A binder for this site on the DUF6894 domain-containing protein from Phyllobacterium has to cover aromatic and aliphatic side chains that lie among many carboxylates. Burying the former is favorable, but burying the latter costs them their water.

Target: MPLFRFVFDEGEGLDAITPIAFPDHEAAIDAAHKAAKESLIDAVIEGYDPTTWVVRIYNEPGELLKTIFVSDLLRTKTE

Starting antibody Fv: VH: QVQLQQSRAELARPGASVKMSCKASGYTSTGSRIQWVKQRPGQALEWIGYIMIVIGPTKNNQKFKDKATLTADKSSSTAYMQLSSLTSDDSAVYYCARGLFGLAYWGQGTTLTVSS VL: DIVLTQSPAILSVTPGDSVSLSCRASQSISKHLHWYQQRSHESPRLLITYTTKLQSGIPSRFSGNGSGTDFTLNINSVETEDFGMYFCQQRYGGVVTFGGGTKLEIK

Folding the sequences together gives this model.
């Protein structure tokens, strides 16, 4: 399975984590949405402002596949 | 309320391996970043690394890259840490914790004793 | 890695005293500093996030201030339950570091 890289930009330095395998880039993008939602939930609980936060997904060669804006998730109610 | 329940105390011999667990539970979210922290008696806290249970990737303190391996089981919301090639320096309390920046939720700790 | 240096290492006080604990970062971390209390044989307990934000259930006698590299935890009128260890922590770029701690002990 191809490897993907996630980079979290949450206002306190870039957090690049270990590459992880997904069947395709759509699965990787879905996983990145799940990760961004977890960051949003934690930001709300801890009282941080996540409006400028993003999660970026790269393929193994290093090409940017998607930027997920955490603020786009604010339109969905979270319980 | 988020709860982190850690596995029982371990007694091991030098050279062995041990695997301890941290089960996340709560009604809101169980898939976020789980941090692992070491504390030797009377010493400061040392960060080992973290795992994102929901998607699996990790980030490790370079000091522990050959000592600690972090894994997770998404279906049970459980994070694991395996410590290899144990020495007496590995005797400590190991905590799992959760939080985005500050760590608001802590497990009760797992005590590891390595003795010959 | 960003080194956090706490001072003093030991602070001996009488209940009712007001105290300040220092944490200094090796480079600027803006206001991204967090404070913990750890009583003997217990897990750490988060007191303050983001330099000044008091956590739910933490008494108002605790407060924090600072920015950049110099941070302070204040305890107004120390109570007997406050004795123990205090740690600062930061998480720049996903890399967590803790200070060496300050032991608050009864004089």
């Amino acid at each position: 399975m191809p490897l993907f890289r996630f980079v979290f930009d949450e206002g306190e330095g870039l957090d690049a984590i270990t590459p992880i395998a997904f069947p395709d880039h759509e699965a990787a993008i879905d996983a990145a949405h799940k990760a961004a939602k977890e960051s949003l939930i934690d930001a709300v609980i801890e009282g941080y402002d996540p409006t400028t936060w993003v999660v970026r997904i790269y393929n193994e060669p290093g090409e940017l596949l998607k930027t997920i804006f955490v603020s786009d998730l604010l339109r969905t109610k979270t319980e | 309320q988020v709860q982190l329940q850690q596995s029982r105390a371990e007694l091991a011999r030098p050279g062995a391996s041990v695997k301890m667990s941290c089960k996340a539970s709560g009604y809101t979210s169980t898939g976020s970043r789980i941090q692992w922290v070491k504390q030797r008696p009377g010493q400061a806290l040392e960060w080992i690394g973290y795992i994102m249970i929901v998607i699996g990737p990790t980030k490790n303190n370079q000091k522990f890259k050959d000592k600690a391996t972090l894994t997770a089981d998404k279906s049970s919301s459980t994070a694991y840490m395996q410590l290899s090639s144990l020495t007496s320096d590995d005797s400590a309390v190991y905590y799992c914790a959760r939080g985005l920046f500050g760590l608001a939720y802590w497990g009760q700790g797992t005590t590891l004793t390595v003795s010959s | 890695d960003i080194v956090l240096t706490q001072s003093p290492a030991i602070l001996s006080v009488t209940p009712g005293d007001s105290v300040s604990l220092s944490c200094r970062a090796s480079q600027s971390i803006s206001k991204h500093l967090h404070w913990y209390q750890q009583r003997s044989h217990e897990s750490p307990r988060l007191l303050i996030t983001y330099t000044t934000k008091l956590q739910s259930g933490i008494p108002s006698r605790f407060s924090g201030n600072g920015s950049g590299t110099d941070f302070t935890l204040n305890i107004n009128s120390v109570e007997t339950e406050d004795f123990g260890m205090y740690f600062c922590q930061q998480r720049y770029g996903g890399v967590v570091t803790f200070g060496g701690g300050t032991k608050l002990e009864i004089k």

All structures and binding verdicts here are computed, not measured. H: and L: mark the binder's heavy and light chains, numbered sequentially; unprefixed residues are the target's. Each step is compared with the reference, the best design so far.

## Step 1: CDR-H1 and CDR-L1

The changes are H:Thr28→Tyr, H:Gly31→Arg and L:His34→Tyr. The threonine has no steady contact, the glycine grazes Glu38 and the histidine grazes Tyr48. With these in place, predicted binding falls. H:Tyr28 packs on Ile41 and Ile45, L:Tyr34 hydrogen-bonds to Glu12, and H:Arg31 finds no salt bridge. Losing the H:Ser29–Glu38 hydrogen bond and L:Tyr50–Tyr48 packing may outweigh the gains.

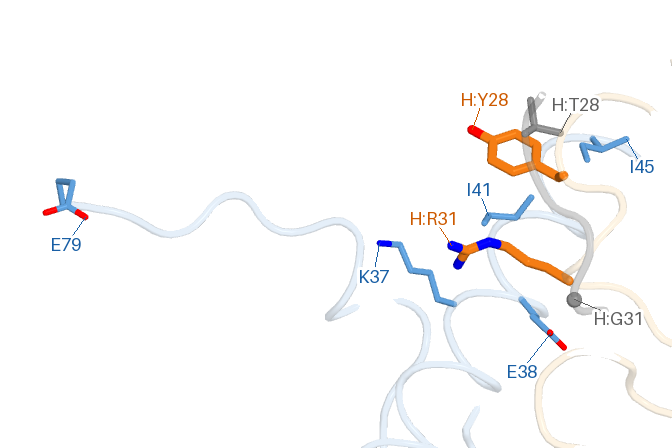
H:Gly31→Arg and H:Thr28→Tyr near Glu38, Ile41 and Ile45, with old side chains gray, new ones orange and target residues blue. Only one of the repeated predictions is pictured each time, with dashes for its possible hydrogen bonds; the discussion ignores those that don't recur across predictions.

## Step 2: CDR-H2 and CDR-H3

H:Gly56→Arg replaces a residue brushing Ile20, and H:Leu100→Phe one packed on Asp42, Ala43 and Trp53. Predicted affinity is compromised. The arginine finds no partner, while the phenylalanine trades Ala43 for Glu10 and Tyr48. H:Ser29 loses Glu38, but the contacts give no clear cause.

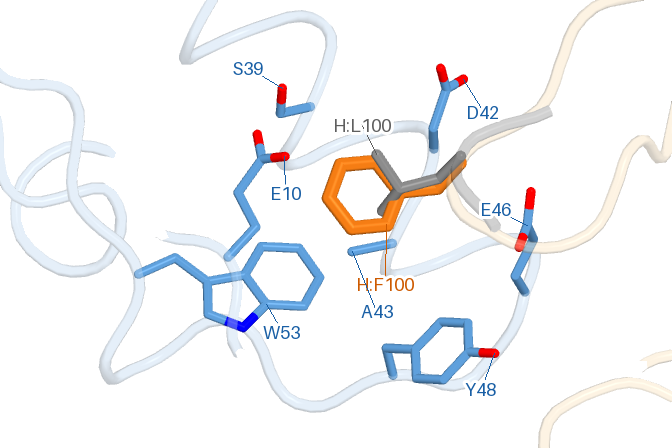
H:Leu100→Phe among Glu10, Asp42, Tyr48 and Trp53.

## Step 3: Around Glu10 and Glu12

This step combines H:Arg33→Phe, L:His32→Phe and L:Gly93→Ser. The arginine salt-bridges Glu10, and the other two hydrogen-bond to Glu12, the glycine backbone to backbone. The set strongly disfavors binding in the model. All three bonds vanish, although H:Phe33 packs on Phe8 and L:Phe32 on Glu12. Rings probably cannot compensate carboxylates for lost polar partners.

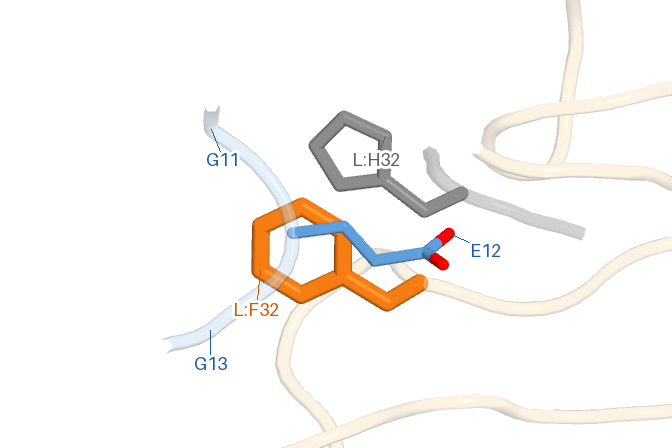
L:His32→Phe beside Gly11, Glu12 and Gly13.

## Step 4: Charge in CDR-L3

L:Arg91→Asn replaces salt bridges to Glu10 and Asp15, and L:Gly94→Asp a glancing contact with Asp15. Predicted binding is severely impaired. Neither new residue holds a contact. Removing a cation and adding an anion probably both hurt beside these acids.

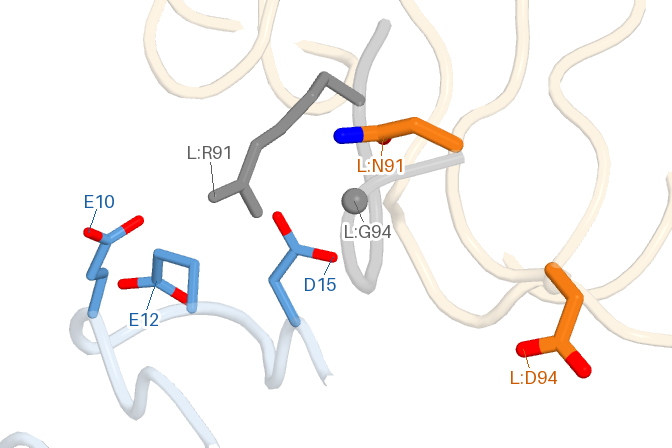
L:Arg91→Asn and L:Gly94→Asp near Glu10, Glu12 and Asp15.

## Step 5: Aromatics in CDR-L3

L:Arg91→Trp alters the same salt-bridging residue, and L:Gly93→Tyr the backbone partner of Glu12. The computed verdict is detrimental. Neither ring settles on the target, and H:Thr58 and H:Lys59 lose hydrogen bonds to Thr18 and Ala16. The missing positive charge is again a likely cause.

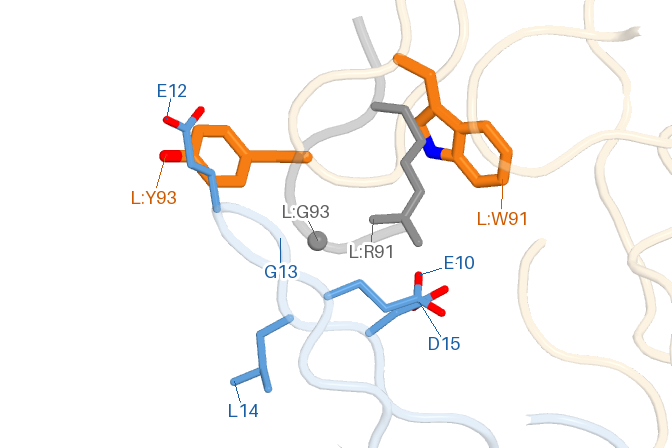
L:Arg91→Trp and L:Gly93→Tyr near Glu10, Glu12 and Asp15.

## Step 6: Small residues in three loops

The changes are H:Ser32→Thr, H:Gly99→Val and L:Gly94→Glu. The serine packs on Glu38 and hydrogen-bonds to Asp42; the glycines graze Glu46 and Asp15, respectively. With these in place, predicted binding falls sharply. The threonine drops the Asp42 bond, the valine presses on Asp42 and Glu46, and the glutamate goes unpaired. Each plausibly suits the acidic surface poorly.

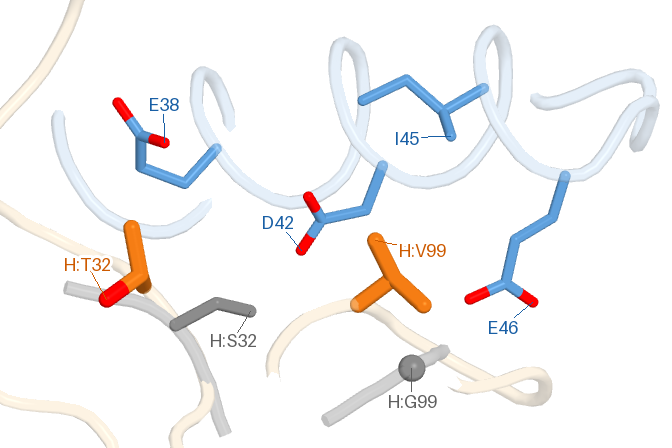
H:Ser32→Thr and H:Gly99→Val near Glu38, Asp42 and Glu46.

## Step 7: Heavy positions 57 and 103

H:Pro57→Ile replaces a residue packed on Ile17 and Ile20, and H:Leu103→Arg one without steady contact. Predicted affinity improves, and this becomes the reference. The pose shifts: H:Ile57 also reaches Phe6, H:Arg103 packs on Glu46, and H:Arg33 gains a salt bridge to Asp42. Better hydrophobic filling and added positive charge may both contribute.

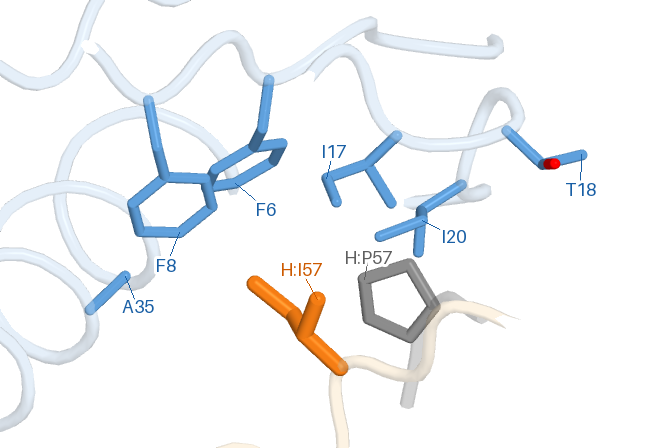
H:Pro57→Ile beside Phe6, Ile17 and Ile20.

## Step 8: Valine and two aromatics

This step makes H:Val54→Ile, H:Phe101→His and L:Tyr92→His. The valine packs on Glu38 and bonds to it through its backbone, the phenylalanine now only brushes Glu46, and the tyrosine packs on Glu12 and Gly13. The set is predicted to favor binding and is carried forward. H:Ile54 keeps the valine's contacts, while L:His92 only grazes Glu12. H:His101 hydrogen-bonds to Glu12, Tyr48 and, through its backbone, Glu46. Its polar ring is a plausible, though not isolated, source of the gain.

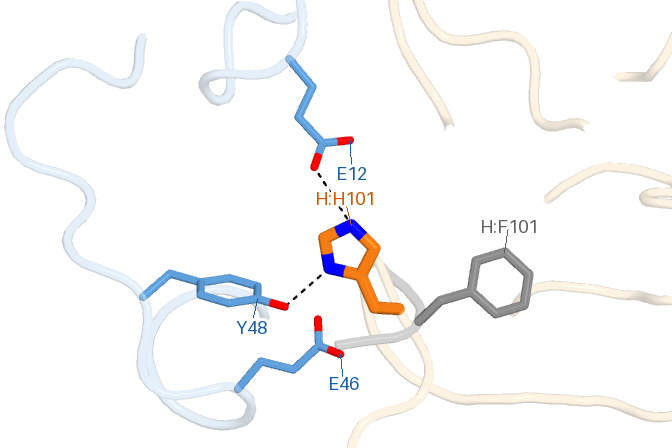
H:Phe101→His among Glu12, Glu46 and Tyr48.

## Step 9: The end of CDR-H3

H:Arg103→Lys alters a residue with packing and a backbone hydrogen bond to Glu46, and H:Tyr105→Arg one packed on Ile45. Predicted binding is improved, so both join the reference. The lysine keeps the Glu46 contacts and H:Arg105 holds none. Contacts do not explain the gain, though longer-range attraction to the acidic site might.

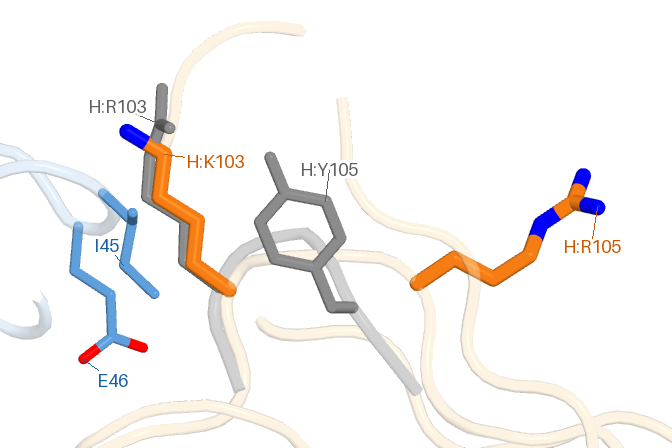
H:Arg103→Lys and H:Tyr105→Arg near Ile45 and Glu46.

## Step 10: Two backbone contacts

H:Ile53→Met and L:Gly93→Pro replace residues whose backbones hydrogen-bond to Glu38 and Glu12, respectively. The computed effect is inconsequential, and the reference stays. The methionine keeps its bond. The proline, which has no amide hydrogen, only brushes Glu12 and Leu14, so that bond seems dispensable or offset by small gains elsewhere.

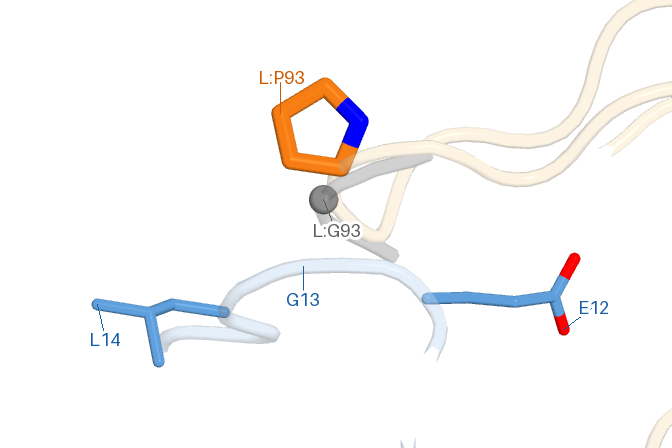
L:Gly93→Pro beside Glu12, Gly13 and Leu14.

## Step 11: Heavy positions 54 and 101

H:Ile54→Asn alters a residue packed on Glu38, and H:His101→Met the partner of Glu12, Glu46 and Tyr48. With both in place, predicted binding falls. The asparagine trades packing for a hydrogen bond to Glu38, but H:Ile53 and H:Ile55 lose theirs. The methionine merely grazes Glu46, probably because it cannot reproduce the histidine's side-chain bonds.

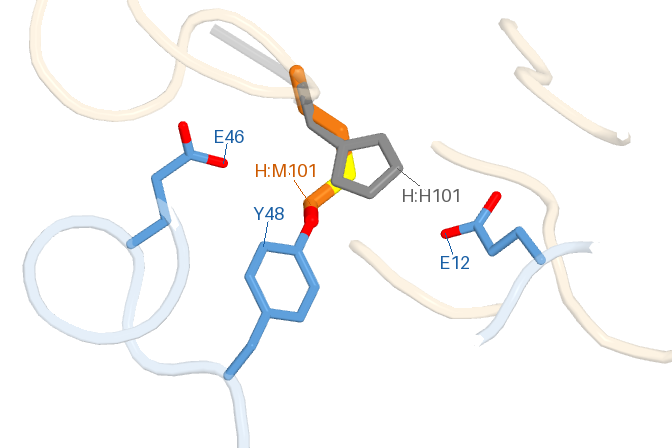
H:His101→Met near Glu12, Glu46 and Tyr48.

## Step 12: Two heavy-chain arginines

H:Arg33→Gln replaces salt bridges to Glu10 and Asp42, and H:Arg98→Ser replaces packing on Ile45. Predicted affinity is badly compromised. In a different pose, the glutamine hydrogen-bonds only to Glu10 and the serine has no partner. A neutral amide appears a poor substitute for a cation spanning two acids.

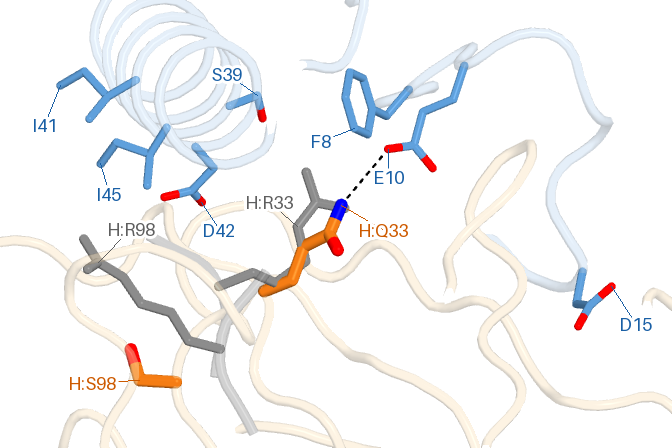
H:Arg33→Gln and H:Arg98→Ser near Glu10, Asp42 and Ile45.

## Step 13: Facing the Glu10–Glu12 loop

The changes are H:Arg33→Asp, L:His32→Lys and L:Tyr50→Gly. The arginine bridges Glu10 and Asp42, the histidine touches Gly11 and Glu12, and the tyrosine bonds to Glu12 and packs on Tyr48. The combination strongly disfavors predicted binding. No reliable pose emerges, so new contacts are unknown. Charge repulsion and the missing tyrosine ring are plausible causes.

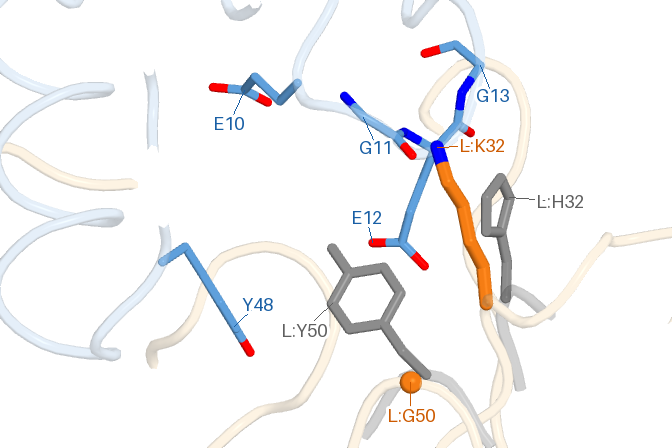
L:His32→Lys and L:Tyr50→Gly, overlaid on the reference pose near Gly11, Glu12 and Tyr48.

## Step 14: Larger hydrophobic side chains

H:Thr58→Met, H:Gly99→Leu and L:Thr49→Phe replace residues that graze, in turn, Ile17, the Asp42/Glu46 pair and Tyr48. Predicted binding is greatly impaired. The methionine gains a backbone bond to Ala16, the leucine holds no contact and the phenylalanine brushes Ile45. Added bulk may drive the accompanying pose shift, which separates H:Arg33 from Asp42.

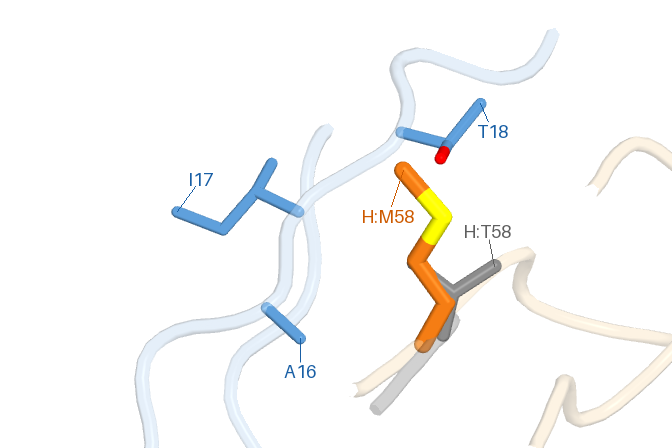
H:Thr58→Met near Ala16, Ile17 and Thr18, with the old binder overlaid on the new pose.

## Step 15: Heavy positions 31 and 57

H:Gly31→Ser alters a residue brushing Glu38 and Ile41, and H:Ile57→Phe one packed on Phe6, Ile17 and Ile20. The computed verdict is neutral, and neither is kept. The serine touches just as lightly, while the ring additionally reaches Phe8, Phe22 and Ala35. Loss of the L:Arg91–Glu10 salt bridge may cancel that extra packing.

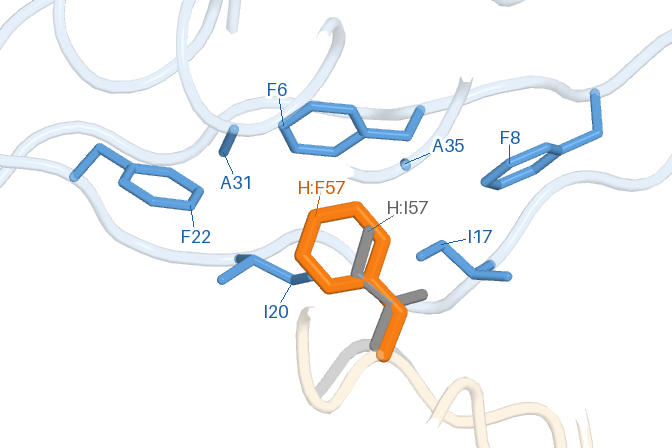
H:Ile57→Phe among Phe6, Phe8, Ile17, Ile20 and Phe22.

## What the target wants

The best design comes from step 9 and is predicted to bind far better than the start, with a confidently modelled interface. It carries H:Val54→Ile, H:Pro57→Ile, H:Phe101→His, H:Leu103→Lys, H:Tyr105→Arg and L:Tyr92→His.

Final design: VH: QVQLQQSRAELARPGASVKMSCKASGYTSTGSRIQWVKQRPGQALEWIGYIMIIIGITKNNQKFKDKATLTADKSSSTAYMQLSSLTSDDSAVYYCARGLHGKARWGQGTTLTVSS VL: DIVLTQSPAILSVTPGDSVSLSCRASQSISKHLHWYQQRSHESPRLLITYTTKLQSGIPSRFSGNGSGTDFTLNINSVETEDFGMYFCQQRHGGVVTFGGGTKLEIK

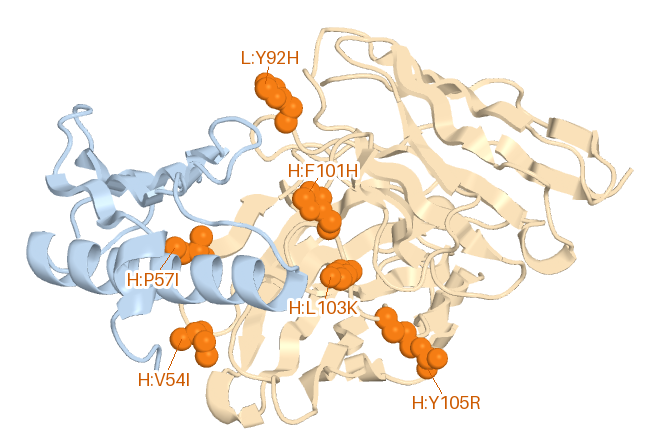
The final complex, with the target pale blue, the binder pale orange and changed side chains as orange spheres.

The predictions favor cations facing the acids: H:Arg33 between Glu10 and Asp42, L:Arg91 against Glu10, Glu12 and Asp15, and H:Lys59 at Asp15. Polar rings, notably H:His101 and L:Tyr50, suit Glu12 and Tyr48. Hydrophobic side chains belong at H:52, H:55 and H:57, covering the patch around Phe6, Phe8, Ile17, Ile20 and Ala35; H:57 accepts isoleucine or phenylalanine. The backbones of H:53–55 and H:100–103 hold Glu38 and Glu46, respectively.

The predictions argue against replacing H:Arg33 or L:Arg91, putting an acid at L:94, or enlarging H:Gly99. Because every step combines changes, these preferences are inferred from recurring patterns, not single substitutions.